# Reading an antibody interface on glutaredoxin

The surface of glutaredoxin covered by this antibody Fv spans helices, a strand and a loop. It offers aromatic rings and other nonpolar side chains, along with a cluster of acidic residues.

Target sequence: MSETVFQHIQNLIDANPVMLFMKGDKLFPQCGFSARVVQILTHLGVPFETCNILESAELRQGIKDFSQWPTVPQLYVKGEFVGGCDIVTDMYQSGELETLLTEKGIATANA

Starting design: VH: EVTLKESGPALVKPTQTLTLTCTFSGFSLSGTYLAIGWIRQPPGKALEWLANIYWRGGKSYNPSLKNRLTISKDTSKNQVVLTMTNMDPVDTATYYCARADVKSYGVWGQGTMVTVSS VL: DIQMTQSPSSLSASVGDRVTITCLASEDINMALAWYQQKPGKAPKLLIYAASYLQSGVPSRFSGSGSGTDYTLTISSLQPEDFATYYCQQTMSLTKTFGGGTKVEIK

Predicted complex (target, then binder):
């Protein structure tokens, strides 16, 4: 994988406290799993940025190689990989996600 | 080296409450999305997931058993405790604790056999 | 809850055979699937996570594939130590549902 793609991914993660790599964007998600993570973050009132991995085949493969995780969406919080749709949904439903966000100093609607 | 070990009674009478303890060592629960889960297996039958407790205190339960289960942790003792009320002979099983991370349940205890009979 | 239908429930095979075990999920689980091996009297051992990623220390003759609702565990050349029961597990939903298991026996 190109060092340039990994550097781009790392720069996005470093620049944005809550960073979501997804199919589509916040307004127009292009798969149901990406849409679910957007809905979770929106419900929690979390400010977040998105990156549409469909814009480049290099980026689509690069994010999987970068995280060693085979699927999109992928959520990063304060530089740490949280997980894909399955992990994020499980953490949301258990209350673990909101606790993580609060511990990291990320404002939520219930703060 | 990561280890988990289940402990608790081998025999429980019907209607009693089962308390199982998972003692773990060799890993830190900080900075990761780790959970300790409980899974049971009746003799000769499939695995059944019971509950998770996450590092930060989040909990999840098997919906078919949620009214009977309570999971808690004591980080000062490196323990996770599962309580299951109103035990019945059909609950006879080997009970496992296991560590879940983003890679599923990668580390398991040896299991403890619990028999429910009069 | 997401139901996992695992097939076959048992099979007989010889050392060196290629073995294929399948799991069907009742809905799309987006690769949130694990495979476990369990020998009699022992705890399950994680083989494959995220449908296709091999756990550290697991022999390369094990592989996982599939997407959506259909998933497969393959053992490319069965070895004597591979006679065991295999379980799939979905982790997409809150309830972490296991398949019913596949017992692999020596022929």
């Amino acid at each position: 994988m190109s060092e340039t793609v990994f550097q781009h991914i790392q720069n996005l993660i470093d620049a944005n406290p809550v960073m979501l790599f997804m199919k589509g964007d916040k307004l127009f998600p292009q798969c149901g799993f990406s849409a679910r993570v957007v809905q979770i973050l929106t419900h929690l009132g979390v400010p977040f940025e998105t990156c549409n991995i469909l814009e480049s085949a290099e980026l689509r493969q690069g994010i999987k190689d970068f995280s060693q995780w085979p699927t999109v969406p992928q959520l990063y919080v304060k530089g740490e990989f949280v997980g894909g749709c399955d992990i994020v949904t499980d953490m949301y439903q258990s209350g673990e996600l909101e606790t993580l966000l609060t511990e990291k100093g990320i404002a939520t609607a219930n703060a | 080296e990561v280890t988990l070990k289940e402990s608790g009674p081998a025999l429980v009478k019907p209607t009693q409450t089962l308390t199982l303890t998972c003692t773990f060592s060799g890993f830190s629960l900080s900075g990761t999305y780790l959970a300790i889960g409980w899974i049971r297996q009746p003799p000769g039958k499939a695995l059944e997931w019971l509950a998770n407790i996450y590092w930060r205190g989040g909990k999840s339960y098997n919906p078919s058993l949620k009214n009977r289960l309570t999971i808690s942790k004591d980080t000062s003792k490196n323990q996770v405790v599962l309580t299951m009320t109103n035990m019945d002979p059909v609950d006879t099983a080997t009970y496992y604790c296991a560590r879940a991370d983003v890679k599923s349940y990668g580390v398991w205890g040896q299991g403890t056999m619990v028999t429910v009979s009069s | 809850d997401i139901q996992m239908t695992q097939s076959p429930s048992s099979l007989s095979a010889s050392v060196g055979d290629r073995v294929t075990i399948t799991c069907l999920a009742s809905e799309d689980i987006n690769m949130a699937l694990a495979w476990y091996q369990q020998k009699p009297g022992k705890a399950p051992k994680l083989l494959i996570y995220a449908a296709s990623y091999l756990q550290s220390g697991v022999p390369s003759r094990f592989s996982g594939s599939g997407s959506g609702t259909d998933y497969t565990l393959t053992i490319s050349s069965l070895q004597p130590e591979d006679f065991a029961t295999y379980y799939c597990q979905q982790t997409m939903s809150l309830t972490k549902t296991f398949g019913g298991g596949t017992k692999v026996e020596i022929k």

The structures and binding outcomes here all come from computational prediction, not from measurement. Numbering is sequential along each chain; binder residues are marked VH or VL, and all others belong to the target.

At the start, VL covers Phe33, Asp86 and the loop from Gln68 to Thr71, while VH lies mainly along the helical stretch from Asp90 to Glu103. Each mutant is made from the current lead, the best design so far, and compared with it.

## 1. VL N30Y

Could VL N30Y weaken the interaction with the target?

Result: Yes, it likely weakens it greatly. VL Asn30, in CDR-L1, rests against Phe33 and Thr71. With tyrosine there, the binder cannot be placed reliably, perhaps because the ring needs more room than the site allows.

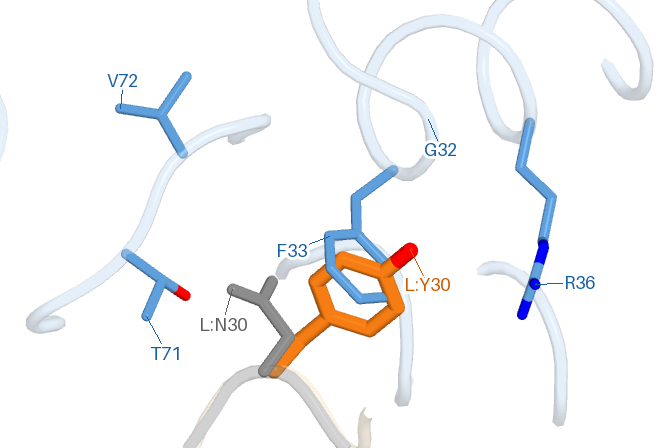
VL N30Y is laid onto the earlier pose near Phe33 and Thr71, with the old side chain gray, the new one orange and target residues blue. Here and below, any dashes link polar atoms that lie close in one sampled model; the text counts only contacts that most of the models share.

## 2. VL N30D

Would the binder bind better or worse after VL N30D?

Result: Much worse, the prediction says. No dependable pose emerges, although aspartate is nearly the same size as asparagine. Bulk cannot be the whole story: the negative charge or the loss of a hydrogen-bond donor may be costly beside Phe33 and Thr71.

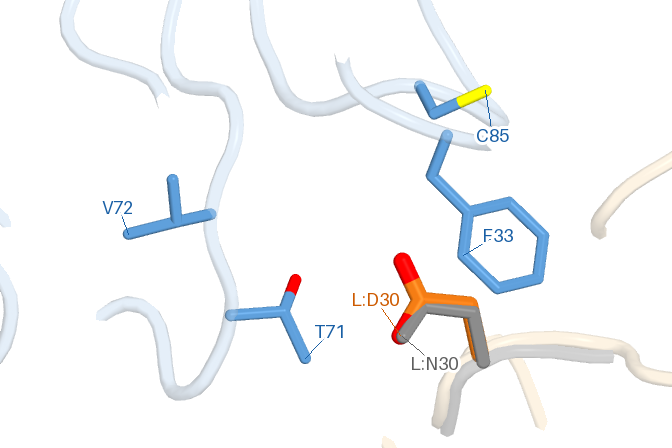
VL N30D is overlaid on the earlier pose beside Phe33, Thr71, Val72 and Cys85.

## 3. VH K59A

Does VH K59A bring about stronger binding than that of the current lead?

Result: No, predicted binding weakens. VH Lys59, in CDR-H2, only grazes Ser94, yet the alanine mutant's placement is uncertain. So slight a contact does not explain the loss.

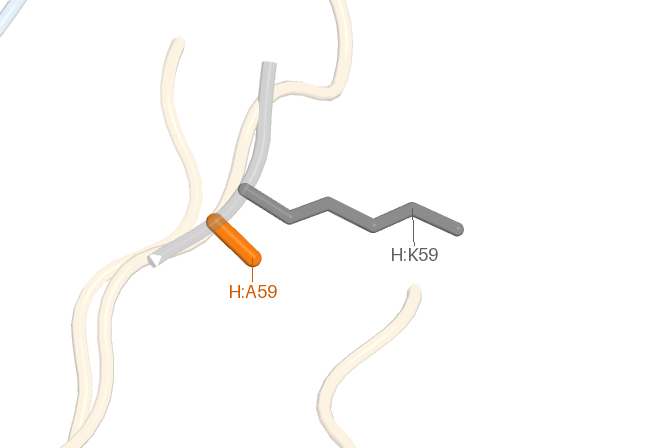
VH K59A is shown with no target residue close enough to be drawn.

## 4. VH Y33M

If the current lead acquires VH Y33M, in which direction does binding move?

Result: Sharply downward, most likely. VH Tyr33, in CDR-H1, lies against Met91, and the mutant finds no convincing pose. Methionine is also hydrophobic, so the site may depend on the flat, rigid ring or on its hydroxyl.

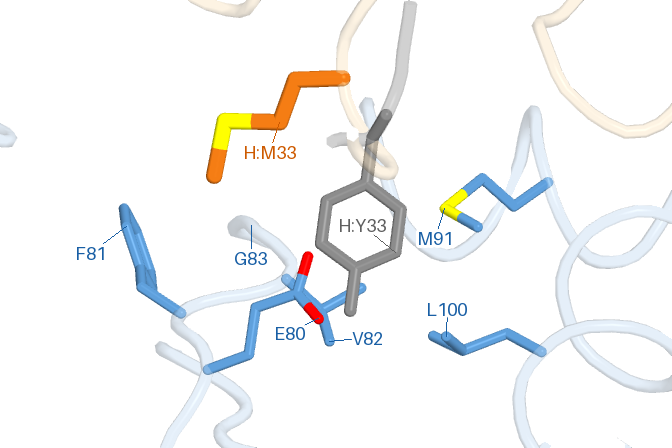
VH Y33M appears with Met91, Leu100 and the stretch from Glu80 to Gly83.

## 5. VL L94I

Could VL L94I cost the binder some of its grip on the target?

Result: No, the predicted grip tightens, and this mutant becomes the current lead. In CDR-L3, VL Leu94 merely brushes Asp90 and Gln93, whereas isoleucine settles against Gln93. Elsewhere, VH Thr32 gains contact with Glu80 and a hydrogen bond to the Phe81 backbone, and VH Tyr33 meets Asp90. Branching closer to the backbone may adjust how the whole Fv sits.

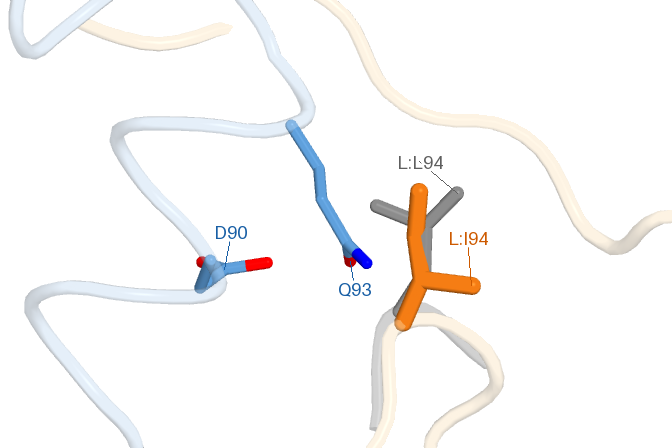
VL L94I is shown beside Asp90 and Gln93.

## 6. VL T91W

Would the VL T91W mutant bind more weakly than the current lead, or more strongly?

Result: Far more weakly, by prediction. VL Thr91, in CDR-L3, hardly reaches Asp86, and tryptophan leaves the binder without a reliable pose. Its broad, stiff ring system plausibly does not fit here.

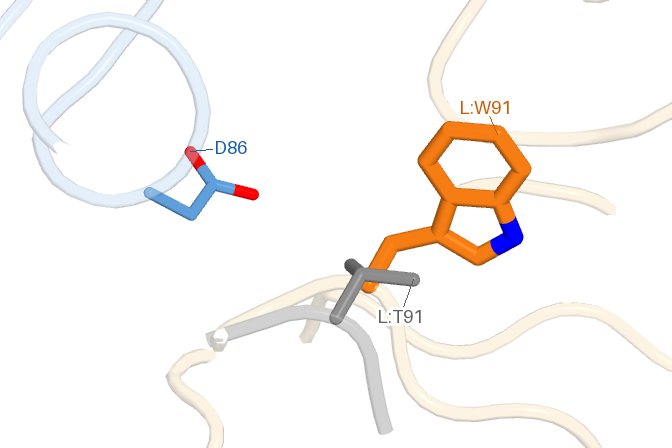
VL T91W is drawn next to Asp86.

## 7. VH Y54T

Could VH Y54T weaken the interaction with the target?

Result: Yes, a large loss is expected. VH Tyr54, in CDR-H2, hydrogen-bonds to Asp90 and presses against Asp90, Ser94 and Glu96. The mutant's pose is uncertain. Threonine keeps a hydroxyl, but is probably too short to deliver it to Asp90 or to cover the same surface.

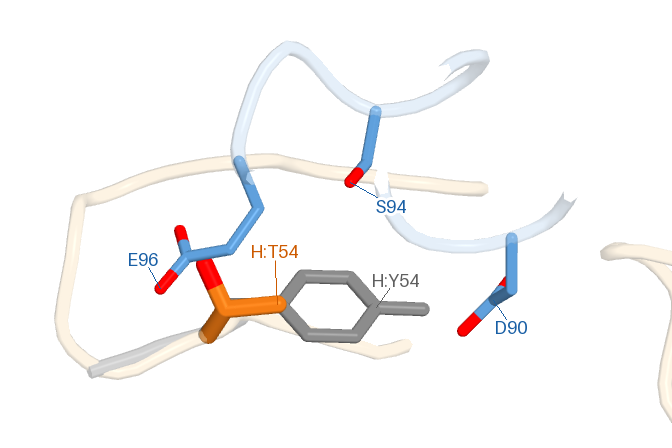
VH Y54T is laid onto the earlier pose with Asp90, Ser94 and Glu96.

## 8. VL T91R

Would the binder bind better or worse after VL T91R?

Result: Better, as modelled, and the mutation joins VL L94I in the current lead. Where threonine only skims Asp86, arginine makes firm contact. Unlike tryptophan, it is flexible and positive, which probably suits this acidic neighbourhood, although no salt bridge is evident in this mutant.

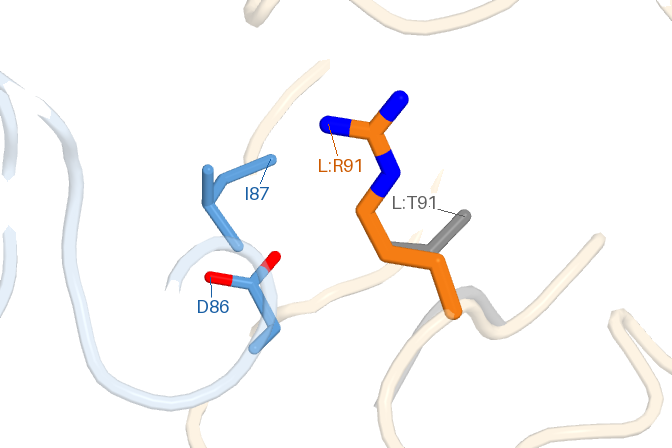
VL T91R appears alongside Asp86 and Ile87.

## 9. VH G58K

Does VH G58K bring about stronger binding than that of the current lead?

Result: No, computed binding weakens severely. VH Gly58, in CDR-H2, hydrogen-bonds through its backbone to Glu96, and the lysine mutant has no trustworthy pose. The loop may need glycine's small size or unusual backbone angles more than another positive charge near an acid.

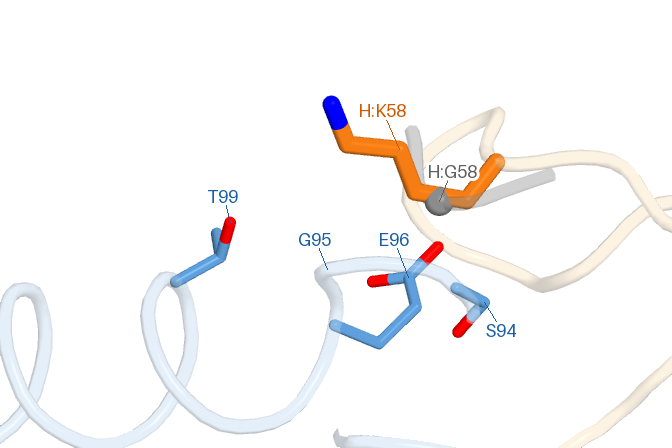
VH G58K is shown with Ser94, Gly95, Glu96 and Thr99.

## 10. VL Y53I

Suppose the current lead acquires VL Y53I: which way would binding move?

Result: Probably nowhere; the prediction stays flat, and the mutation is not kept. VL Tyr53, in CDR-L2, covers Gln68, Trp69 and Pro70, while isoleucine just brushes Gln68 and Pro70. VL Arg91 gains a salt bridge with Asp86, so either that compensates or the lost packing matters little.

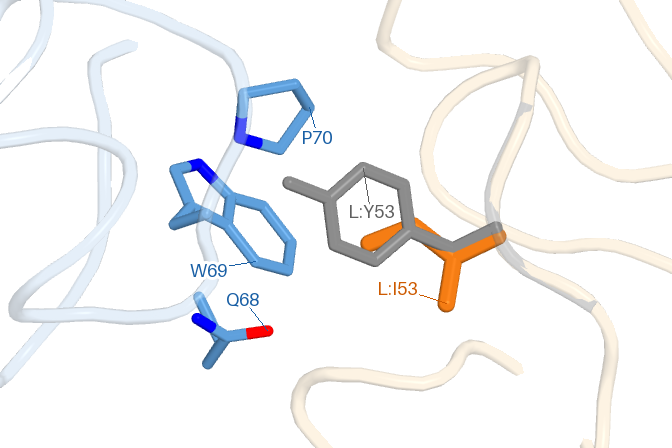
VL Y53I is drawn with Gln68, Trp69 and Pro70.

## 11. VL N30M

Could VL N30M cost the binder some of its grip?

Result: Yes, the modelled grip loosens greatly. Methionine still lies against Phe33 and Thr71, but the backbone-to-backbone hydrogen bond that VH Lys59 makes with Ser94 in the current lead disappears. A longer, nonpolar side chain may shift the binder enough to disturb the other chain's hold.

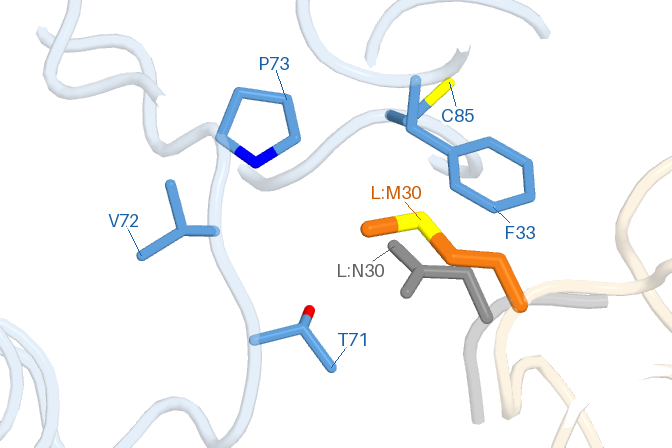
VL N30M is shown among Phe33, Thr71, Val72, Pro73 and Cys85.

## 12. VL M92N

Would the VL M92N mutant bind more weakly than the current lead, or more strongly?

Result: Much more weakly, the prediction suggests. VL Met92, in CDR-L3, nestles against Phe33 and Asp86; asparagine makes only glancing contact with these and Arg36. VL Arg91 gains a salt bridge to Asp86, but that apparently cannot replace nonpolar packing against the phenyl ring.

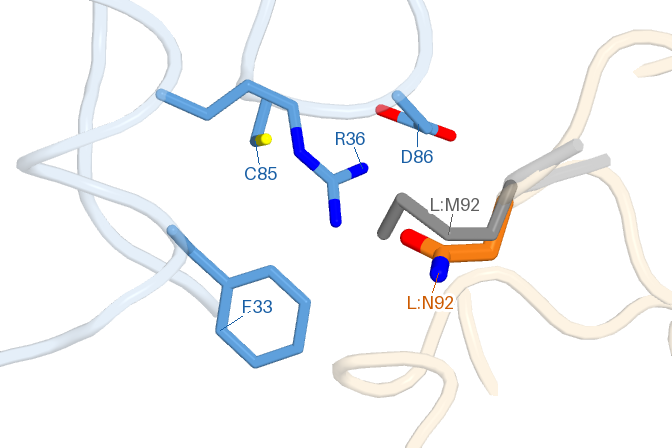
VL M92N appears with Phe33, Arg36, Cys85 and Asp86.

## 13. VH T32V

Could VH T32V weaken the interaction with the target?

Result: Unlikely; it is expected to strengthen it, and the mutation enters the current lead. VH Thr32, in CDR-H1, touches Glu80 and hydrogen-bonds to the Phe81 backbone. Valine, with a methyl in place of the hydroxyl, gives up that bond, keeps Glu80 and adds Val82 and Leu100. Hydrophobic contact seems worth more here than the hydrogen bond.

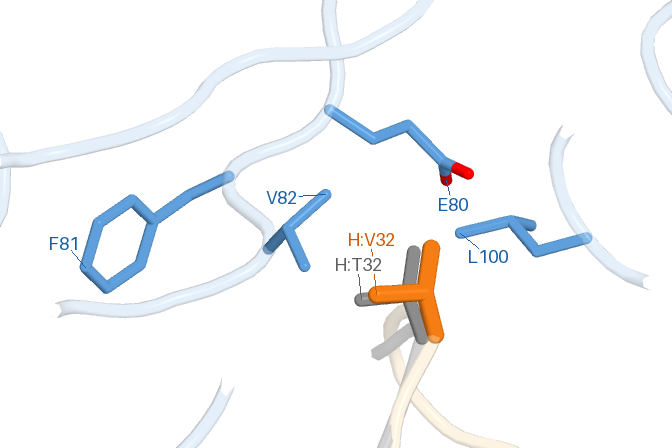
VH T32V is drawn beside Glu80, Phe81, Val82 and Leu100.

## 14. VH K59Y

Would the binder bind better or worse after VH K59Y?

Result: Neither; predicted binding is similar, so lysine stays. The hydrogen bond to Ser94 joins two backbones and survives the swap, while VL Arg91 loses a contact with Ile87. Since alanine fares worse in an earlier background, a sizeable side chain may support this loop whatever its charge.

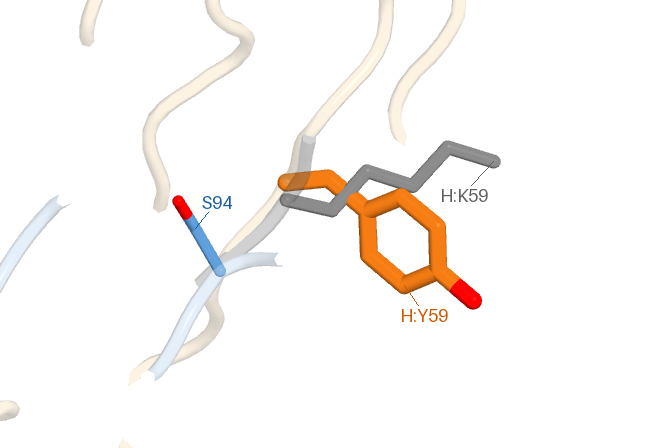
VH K59Y is shown next to Ser94.

## 15. VL M31G

Does VL M31G bring about stronger binding than that of the current lead?

Result: No; computed binding roughly matches it, and methionine is retained. VL Met31, in CDR-L1, leans on Thr71, whereas glycine makes no lasting target contact. Meanwhile VL Asn30 gains a hydrogen bond to the Val72 backbone and VL Tyr49 meets Trp69, which may offset the loss.

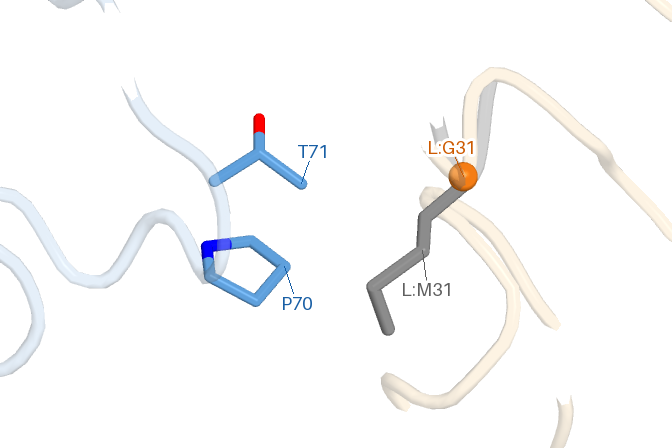
VL M31G appears with Pro70 and Thr71.

## 16. VL N30L

If the current lead takes on VL N30L, in which direction does binding move?

Result: Steeply downward, by prediction. Leucine keeps the contacts with Phe33 and Thr71, but the backbone of VH Trp55 loses its hydrogen bond to Glu96. Leucine resembles asparagine in outline, which suggests that the polar amide itself matters.

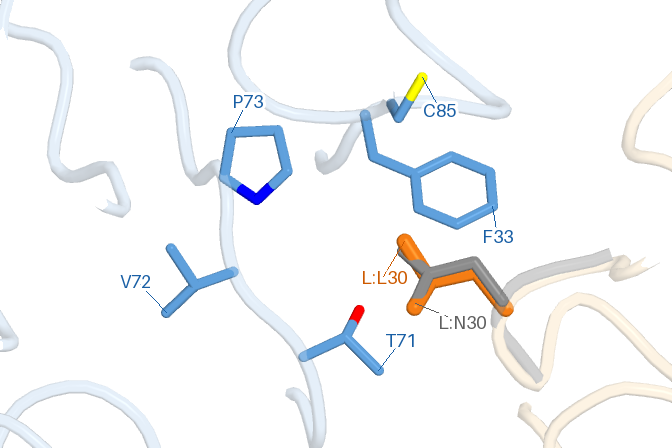
VL N30L is drawn among Phe33, Thr71, Val72, Pro73 and Cys85.

## 17. VL Y53W

Could VL Y53W cost the binder some of its grip on the target?

Result: No, the predicted grip stays about as before, and the current lead is unchanged. Tryptophan rests on Gln68 and Pro70 but lacks tyrosine's contact with Trp69. With isoleucine also tolerated, this position seems undemanding about shape.

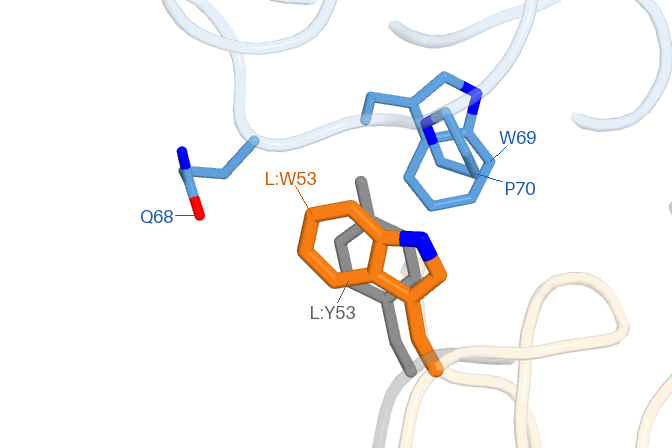
VL Y53W is shown beside Gln68, Trp69 and Pro70.

## What this target wants from a binder

The best design carries VL L94I/T91R and VH T32V. It is predicted to bind far better than the start, with a confidently modelled interface.

Final design: VH: EVTLKESGPALVKPTQTLTLTCTFSGFSLSGVYLAIGWIRQPPGKALEWLANIYWRGGKSYNPSLKNRLTISKDTSKNQVVLTMTNMDPVDTATYYCARADVKSYGVWGQGTMVTVSS VL: DIQMTQSPSSLSASVGDRVTITCLASEDINMALAWYQQKPGKAPKLLIYAASYLQSGVPSRFSGSGSGTDYTLTISSLQPEDFATYYCQQRMSITKTFGGGTKVEIK

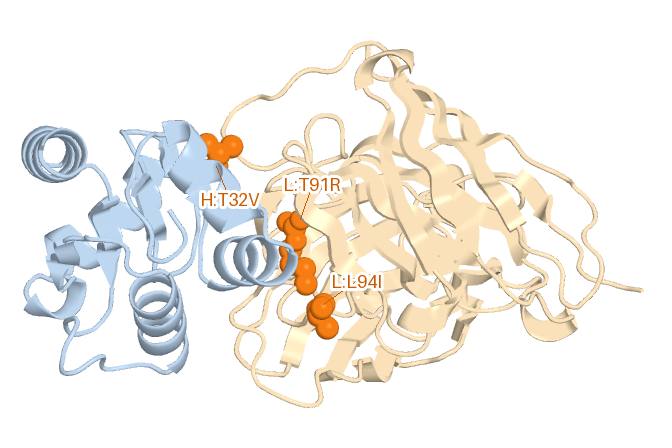
The final complex shows the target in pale blue and the binder in pale orange, with the side chains of VL L94I/T91R and VH T32V as orange spheres.

Along the acidic helices, the predictions favor positive charges and hydrogen-bond donors. VL Arg91 lies against Asp86 and Ile87, while VH Tyr33 and VH Tyr54 combine ring packing with hydrogen bonds to Asp90. VH Arg56 forms salt bridges with Glu96 and Glu103, and VL Lys96 with Asp90, although no mutant tests these two positions. The CDR-H2 backbone holds Ser94 and Glu96, apparently helped by glycine at VH 58 and a substantial side chain at VH 59.

On the nonpolar patches, they favor valine at VH 32 against Val82 and Leu100, and methionine at VL 92 against Phe33. Isoleucine is preferred to leucine at VL 94, perhaps indirectly, since it is not among the final design's firm contacts. VL 30 appears to need a small, neutral amide, whereas VL 31 and VL 53 tolerate the changes tried.

The predictions argue against replacing VL Asn30 with an aromatic, acidic or aliphatic residue, removing the rings at VH 33 or VH 54, putting a short polar side chain at VL 92, or placing tryptophan at VL 91 or lysine at VH 58. Even on this acidic surface, added positive charge seems to help only where the side chain fits.